Researcher: The target is Pyridoxamine 5'-phosphate oxidase N-terminal domain-containing protein.

Target sequence: MTITDPPRTPEQRRREVLERLERETDVWVATADAEGAPCMVALWFVWDGEAVWVSTRATNPTGRNLREQGRARLALGDTRDVVLIDGAAEAFTAREVPDAAVEAFLAKTGWDPRAERAAYAFFRVRPRAVQAWHGVRELPQRHLMKEGKWLV

Starting minibinder: GLSGLTVPEMLEVPEDTDPASFIAVLKNFVKLVEKRVKEEGPLPTADELAMLKKAQEYYRENADKMTKEQLAEFQAAMSILHGYLMAPLDEQ

Predicted starting complex, target first:
């Protein structure tokens, strides 16, 4: 590989992470149960400017893990352009979820999870840590957020 | 015409296809997915996932050009497709 371009600055990486969160529709959601058994699935998501929202059936393993353990690691889908988000998850029923979050899902994905509200729960995942890097030269400064606060 | 496309052929539908024509393709895609799930089981195929992605992209670019009725039809189809193609991936 040629290394003719400098690594992106952390500020540029934050902007690009936010742009990908606005544009992309699929996210890998990694969770674990109380015994530590891992679960990882792809879900459609929306970004509301502060948090990632996902929706899945409340009885699915991911839904149970998010509700019961309150945490997840999220990964955007390009392993060569890494974005990892560790977040705190809060569960909402279809009745509890803010209308704005459902409207954002509908606008972004064309899917209304509340149309089957008895079967689907909503989860607000507030980022606590964010990593973003592509290429080995970006590894030393990969951390863009710690303890819920952007470092840049 | 558009009722005879296979899923790989649907992937070749131009990005600038009008909403009414694309919705017709999408409704036929729903039928093909339903048939395949009934006959072969719930696991989505790579072509089906690619077509779902194409439909998401089309929606993002064209929803503002659709009538209220077209939007409702598109959104209903997307919800059905989510249930067949995305929900099984989460149930593992």
């Amino acid at each position: 590989m040629t290394i003719t371009d400098p690594p992106r600055t952390p500020e540029q990486r934050r902007r690009e992470v936010l742009e990908r969160l606005e544009r992309e529709t699929d996210v890998w959601v990694a969770t674990a149960d109380a015994e530590g058994a891992p679960c990882m699935v792809a879900l459609w998501f929306v970004w509301d400017g502060e948090a990632v929202w996902v929706s899945t059936r409340a009885t699915n393993p991911t839904g149970r893990n998010l509700r019961e353990q309150g945490r997840a690691r999220l990964a955007l889908g390009d392993t060569r352009d890494v974005v990892l988000i560790d977040g705190a998850a809060e569960a909402f029923t279809a009745r509890e979820v803010p209308d704005a979050a459902v409207e954002a899902f509908l606008a972004k994905t064309g899917w209304d999870p509340r149309a089957e509200r008895a079967a689907y729960a909503f989860f607000r995942v507030r980022p606590r840590a964010v990593q973003a890097w592509h290429g080995v030269r970006e590894l030393p400064q990969r951390h863009l957020m710690k303890e819920g606060k952007w470092l840049v | 015409g558009l009722s005879g496309l296979t899923v790989p052929e649907m992937l070749e539908v131009p990005e600038d296809t009008d909403p009414a024509s694309f919705i017709a393709v999408l409704k036929n895609f729903v039928k093909l997915v339903e048939k395949r799930v009934k006959e072969e089981g719930p696991l989505p195929t790579a072509d089906e996932l690619a077509m779902l992605k194409k439909a998401q992209e089309y929606y993002r670019e064209n929803a503002d050009k659709m009538t209220k009725e077209q939007l409702a039809e598109f959104q209903a189809a997307m919800s059905i497709l989510h249930g067949y193609l995305m929900a099984p991936l989460d149930e593992q």

Modeller: Every structure and binding outcome here comes from computation, not measurement.

Researcher: The binder's Q56 hydrogen-bonds to target T25 and rests on W44, its Q75 lies against target L106 and G110, and its S79 grazes the target's G110–D112 loop. What happens to binding when it carries Q56Y/Q75Y/S79M?

Modeller: Binding probably deteriorates sharply, and no reliable bound arrangement emerges. These larger side chains may not fit, though none can be blamed individually. The starting design remains the incumbent.

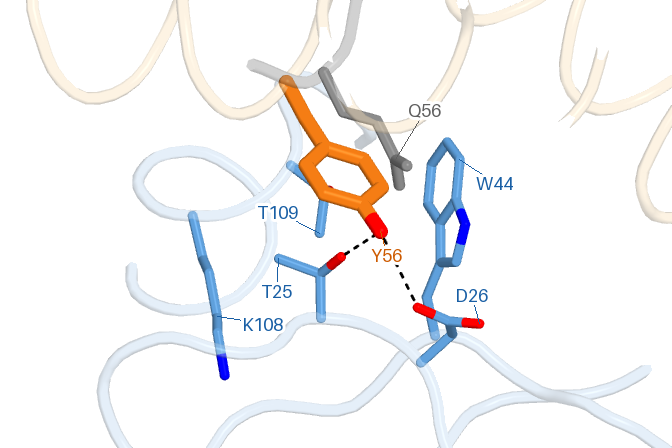
Q56Y is shown near target T25, D26, W44, K108 and T109, with the old side chain gray, the new one orange and target residues blue. Throughout, dashed lines are the polar contacts of just the one model drawn; only those that persist from model to model count as bonds in the text.

Researcher: Binder H82 sits against target W44, W111 and Y120, a helical turn from the binder's lightly engaged S79. What happens to binding in the S79H/H82V variant?

Modeller: It likely goes far down, leaving the binder's placement uncertain. Valine may fill that aromatic site poorly, or histidine at 79 may crowd the target loop.

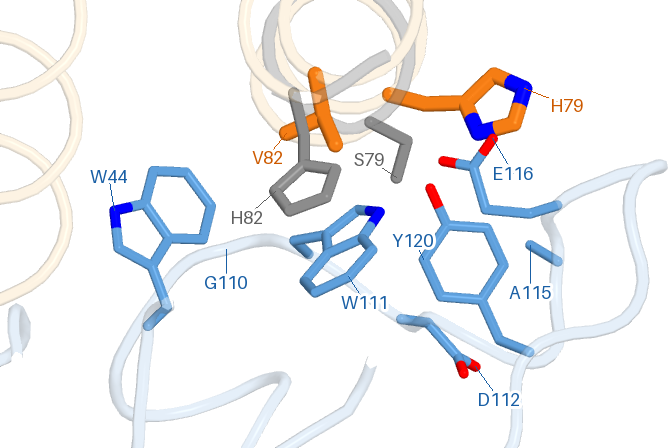
H82V and S79H are shown with target residues including W44, W111, E116 and Y120.

Researcher: Binder L52 leans on target W44, while binder D90 contacts target L43 and hydrogen-bonds to T56 and N60. Explain what L52Y/D90H does to binding.

Modeller: It is predicted to impair binding severely. Either new ring could be too bulky, but there is no trustworthy complex to show it.

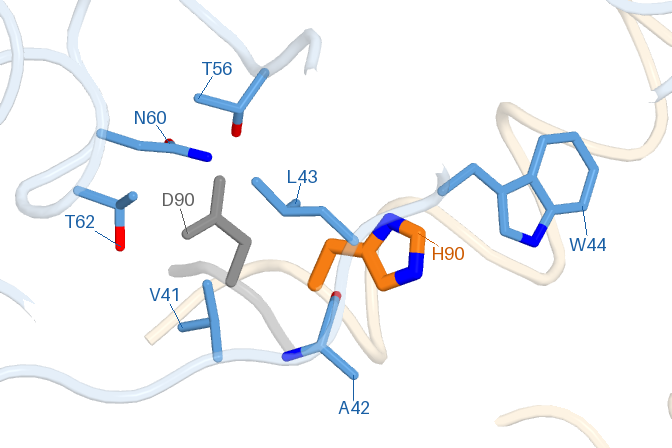
D90H is shown with target residues including L43, T56 and N60.

Researcher: Binder Y59 hydrogen-bonds to the target's L106 backbone and lies against T109 and G110. Binder R60 and L89 just brush target R23 and V41, respectively. Does Y59F/R60D/L89I weaken or strengthen the association?

Modeller: It is expected to weaken it greatly, with no dependable placement. Removing the tyrosine hydroxyl and reversing the neighbouring charge are both plausible causes.

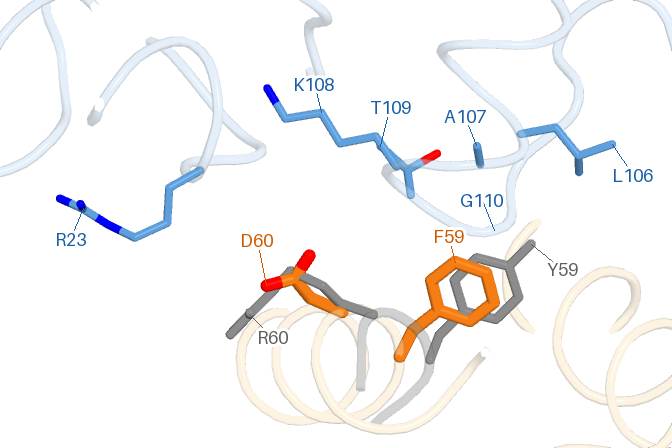
Y59F and R60D are shown with target R23 and L106 through G110.

Researcher: In binder helix 4, G83 and Y84 make no lasting target contact, while E91 forms a salt bridge with target R57. What happens to binding with G83D/Y84K/E91A?

Modeller: Binding probably improves, and this becomes the incumbent. Binder D83 takes over the bridge to target R57, despite the like charge of target E116 nearby. Binder K84 stays unengaged, and A91 skims target N60 and P61. Binder S79 gains a hydrogen bond to target E116, while D90 loses its bonds to target T56 and N60. Position 83 may present the acid better, although no substitution is isolated here.

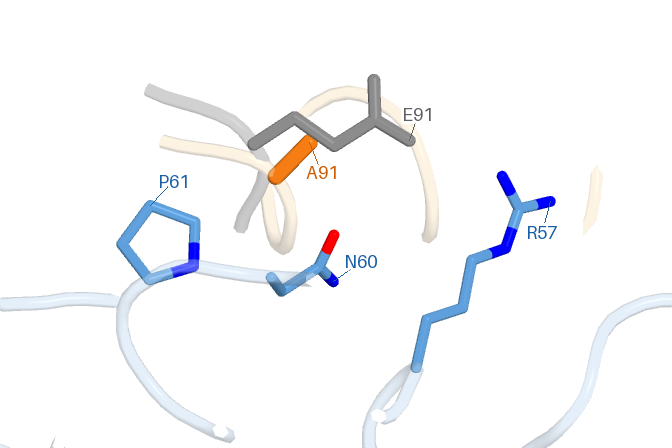
E91A is shown with target R57, N60 and P61.

Researcher: Binder M86 rests on target W44, and binder L89 grazes target V41. What happens to binding in the M86Y/L89V variant?

Modeller: It likely goes down. Binder Y86 hydrogen-bonds to target D26 and W44 and presses against both and A42, while binder V89 still grazes target V41. Binder D90 slips from target L43 to V41. The added bonds may not repay the cost of burying polar groups where flexible methionine fits.

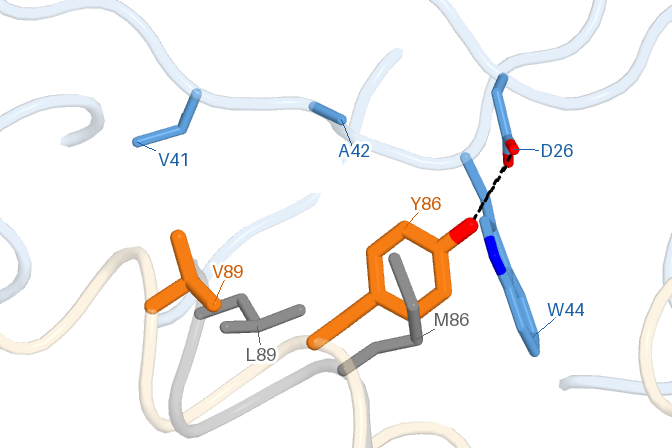
M86Y and L89V are shown with target D26, V41, A42 and W44.

Researcher: Binder K38 in helix 2 and L71 in helix 4 have no persistent target contacts. Explain what K38A/L71A does to binding.

Modeller: It enhances predicted binding, so both substitutions join the incumbent. Neither alanine engages the target. Binder Q56 gains contact with target T109, while binder Y59 loses its bond to the target's L106 backbone and its packing against K108 and T109. These contacts don't explain the gain.

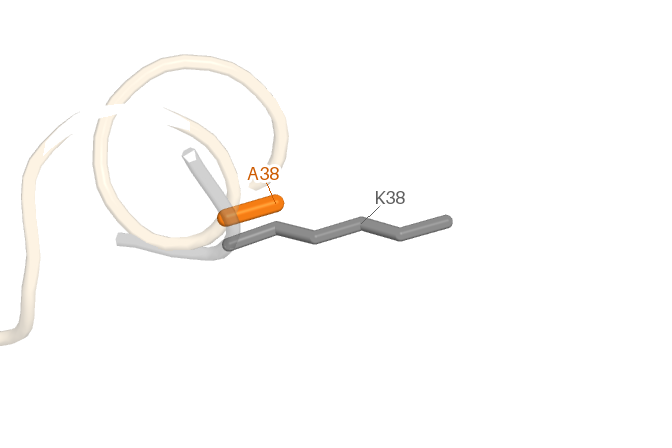
K38A is shown with no target residue close enough to draw.

Researcher: Binder H82 occupies the aromatic site, D90 rests on target L43, and A91 skims target N60 and P61. Does H82R/D90G/A91L weaken or strengthen the association?

Modeller: It weakens it greatly in the prediction, and the binder shifts. Its R82 meets target W44 and W111 but misses Y120, its G90 only brushes target A42, and its L91 lies on target A42, L43 and W44. Binder K53 loses its hydrogen bond to target T25 and salt bridge with D26. The new packing seems to come at the expense of helix 3's anchors.

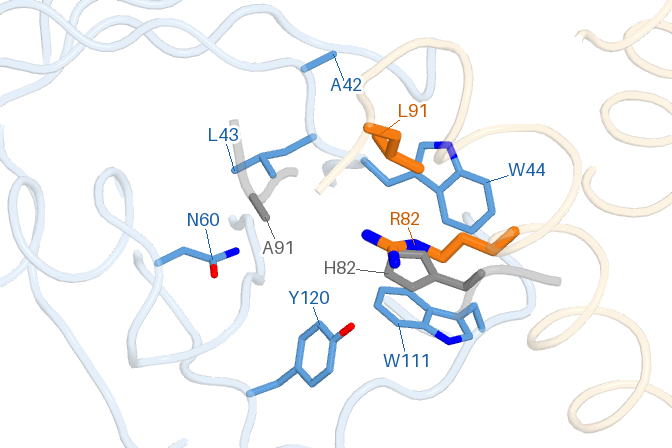
H82R and A91L are shown with target A42, L43, W44, N60, W111 and Y120.

Researcher: Neither P8 in binder helix 1 nor D64 in helix 3 steadily touches the target. What happens to binding with P8E/D64K?

Modeller: Binding probably stays level, so the incumbent is kept. Binder R60 gains a hydrogen bond to the target's R23 backbone, but both new charges stay off the interface, which may be why they matter little.

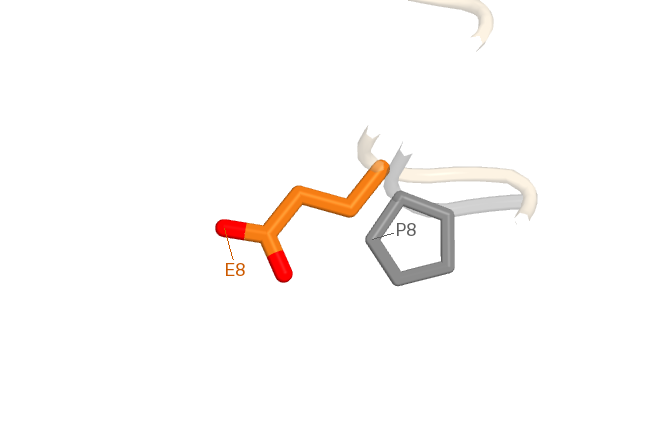
P8E is shown with no target residue within drawing range.

Researcher: Binder Y59 and M78 both lie against target G110, and binder S79 hydrogen-bonds to target E116. What happens to binding in the Y59T/M78Y/S79Y variant?

Modeller: It likely drops steeply, and the binder cannot be placed with confidence. Threonine may leave a gap over the target loop, while the new tyrosines may crowd it.

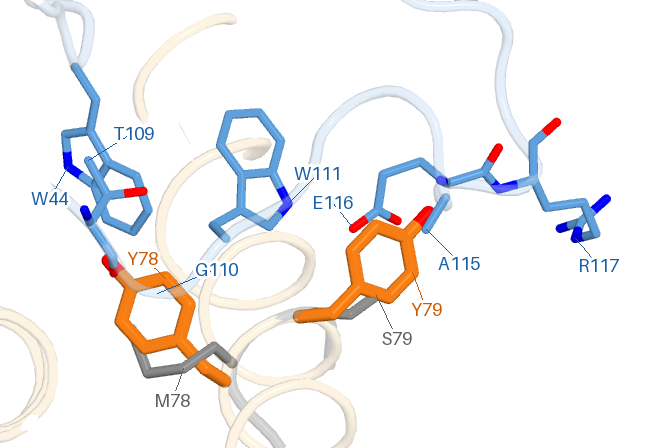
S79Y and M78Y are overlaid on the incumbent's pose, near target residues including W44, G110, W111 and E116.

Researcher: Binder K53 bonds to target T25 and D26, Y59 covers target G110, and H82 meets target W44, W111 and Y120. Explain what K53H/Y59Q/H82M does to binding.

Modeller: It is expected to impair binding badly, and no convincing complex forms. Giving up a positive charge and the rings at 59 and 82 plausibly removes several supports at once.

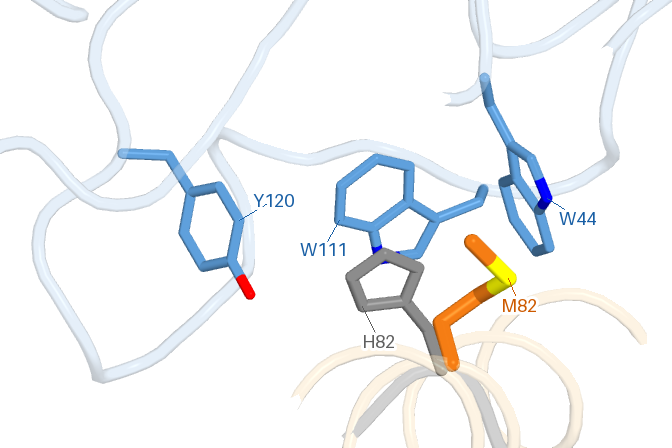
H82M is overlaid on the incumbent's pose beside target W44, W111 and Y120.

Researcher: The binder's loop residues T17 and D18, and I23 in helix 2, lack stable target contacts. Does T17V/D18P/I23V weaken or strengthen the association?

Modeller: It is predicted to strengthen it, and all three substitutions are carried forward. They remain off the interface, yet binder Q56 regains its hydrogen bond to target T25, and binder M78 gains contact with target W44. Proline may stiffen the loop and help position the helices, but that is an inference.

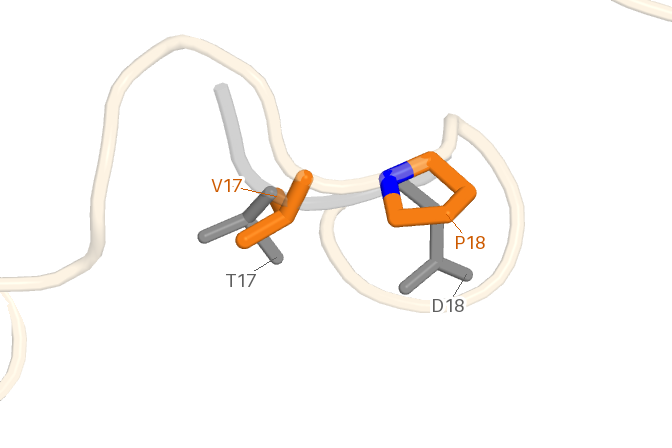
T17V and D18P are shown with no target residue near enough to include.

Researcher: Binder Q56 now bonds to target T25 and touches W44 and T109. Binder D90 rests on target L43, and A91 skims target N60 and P61. What happens to binding with Q56M/D90T/A91G?

Modeller: Binding probably deteriorates a great deal. Binder M56 keeps the same neighbours without the hydrogen bond, T90 moves to target V41, and G91 disengages. Binder K53 also loses its bond to target T25. New contacts from binder Q92 to target N60, P61 and T62 apparently cannot compensate.

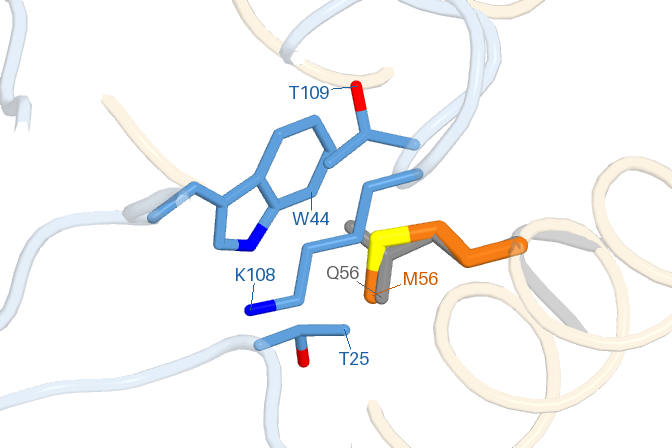
Q56M is shown with target T25, W44, K108 and T109.

Researcher: Q56I/A91I also replaces the glutamine bonded to target T25 and the alanine near target N60 and P61, but keeps binder D90. What happens to binding in this variant?

Modeller: It likely falls a long way. Binder I56 touches target T25, W44 and T109, and binder I91 grazes target N60. Binder D90 recovers its bonds to target T56 and N60, but binder K53 loses those to target T25 and D26. Both variants suggest that hydrophobic packing at 56 cannot replace glutamine's polar amide, though both also alter 91.

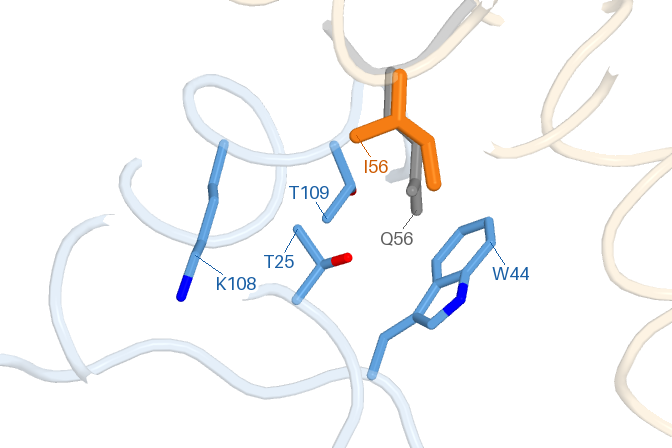
Q56I is shown with target T25, W44, K108 and T109.

Researcher: In the incumbent, Y59 lies against target L106, A107 and G110, R60 bonds to the target's R23 backbone, and A91 skims target N60 and P61. Explain what Y59F/R60W/A91S does to binding.

Modeller: It greatly impairs modelled binding. Binder F59 keeps target A107 and G110 but loses L106. Binder W60 trades the backbone bond for packing against target A107 and K108, while binder S91 behaves much like alanine. The polar ends of tyrosine and arginine may help seat helix 3, but their roles aren't separated.

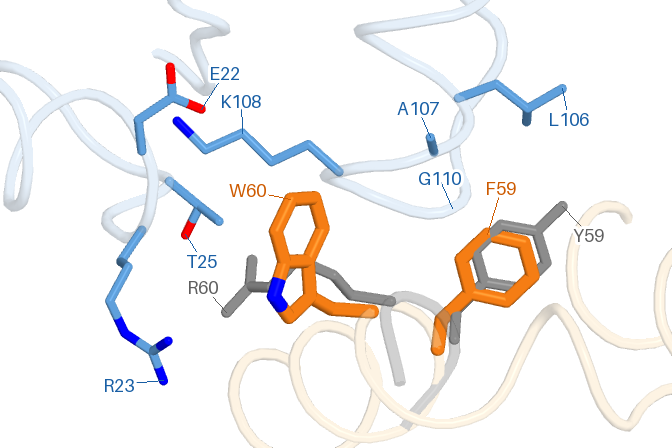
Y59F and R60W are shown with target residues including R23, L106, A107, K108 and G110.

Researcher: Binder P18 is off the interface, L89 brushes target V41, and A91 lightly touches target N60 and P61. Does P18D/L89Q/A91E weaken or strengthen the association?

Modeller: It is computed to weaken it greatly. Binder E91 restores its salt bridge with target R57, D18 stays unengaged, and Q89 still brushes target V41. Binder H82 gains a bond to target Y120, while K53 loses its bond to target T25. Another acid may add little with binder D83 present, and losing proline or leucine may be costly, but the contacts don't settle it.

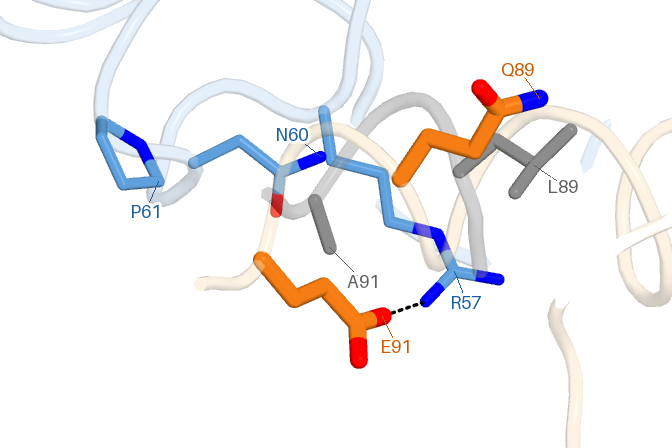
A91E and L89Q are shown with target R57, N60 and P61.

Researcher: Binder K53 holds target T25 and D26, Q75 leans on target L106, and H82 fills the aromatic site. What happens to binding with K53I/Q75L/H82Y?

Modeller: Binding probably deteriorates severely, with no reliable bound arrangement. Isoleucine cannot form the salt bridge, and tyrosine may be too large for histidine's place.

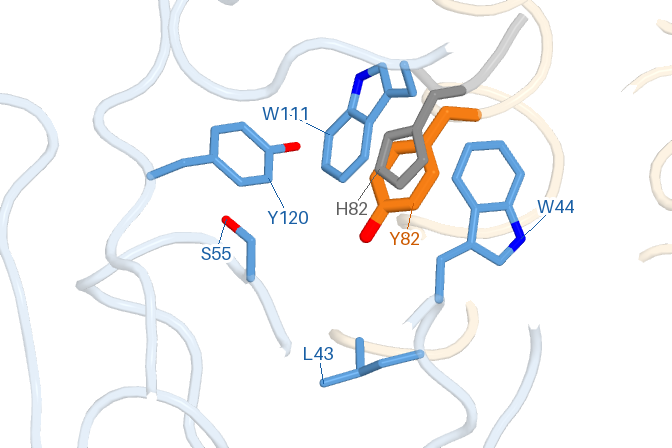
H82Y is shown with target L43, W44, S55, W111 and Y120.

Researcher: K53E/D90T/A91D changes the lysine paired with target T25 and D26, the aspartate on target L43, and the alanine beside target N60 and P61. What happens to binding in this variant?

Modeller: It likely goes down sharply. Binder E53 disengages, T90 stays on target L43, and D91 grazes target N60. Binder Q56 loses its bond to target T25, and binder M78 leaves target W44. Repulsion between the new glutamate and target D26 is a plausible cause.

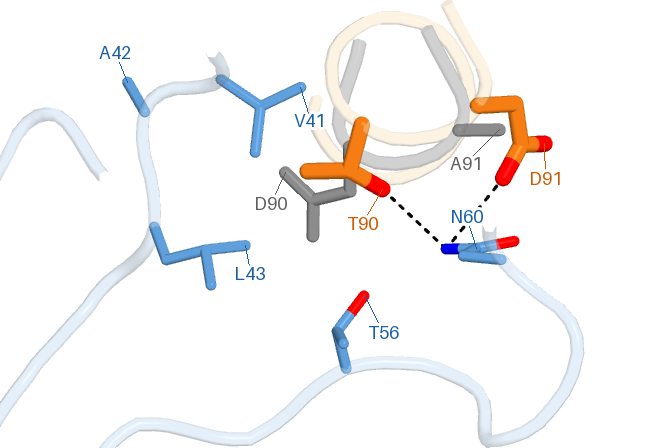
D90T and A91D are shown with target V41, A42, L43, T56 and N60.

Researcher: Which design is best overall?

Modeller: The incumbent carrying T17V/D18P/I23V/K38A/L71A/G83D/Y84K/E91A. It is predicted to bind far better than the start, with a confidently modelled interface.

Final sequence: GLSGLTVPEMLEVPEDVPPASFVAVLKNFVKLVEKRVAEEGPLPTADELAMLKKAQEYYRENADKMTKEQAAEFQAAMSILHDKLMAPLDAQ

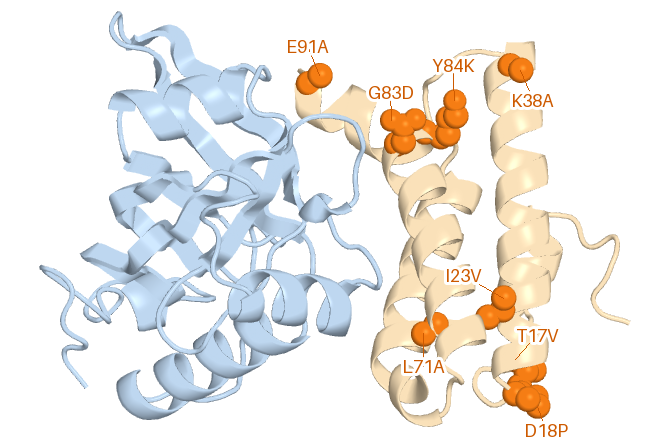
The whole final complex is shown with the target pale blue, the binder pale orange and side chains that differ from the start as orange spheres.

Researcher: What does this target want from a binder?

Modeller: The predictions favor packing around target W44 from binder L52, Q56, M78, H82 and M86, with polar anchors nearby. On helix 3, they favor positive K53 for target D26 and T25, the Q56 amide for target T25, aromatic Y59 over target L106, A107 and G110, and R60 donating a hydrogen bond to the target's R23 backbone.

On helix 4, they favor the compact H82 ring against target W44, W111 and Y120, flexible methionines at 78 and 86, and small, polar S79 for target E116. The preferred design offers target R57 an acid from 83 and keeps alanine at 91. Binder Q75 and D90 add packing against target L106 and L43, respectively.

The predictions disfavor variants that remove the positive charge at 53, make 56 hydrophobic, enlarge 79, or replace Y59 or H82, although each change comes with other substitutions. Extra contacts alone do not assure better predicted binding, whereas substitutions away from the interface can help, perhaps by steadying the helices that carry these anchors.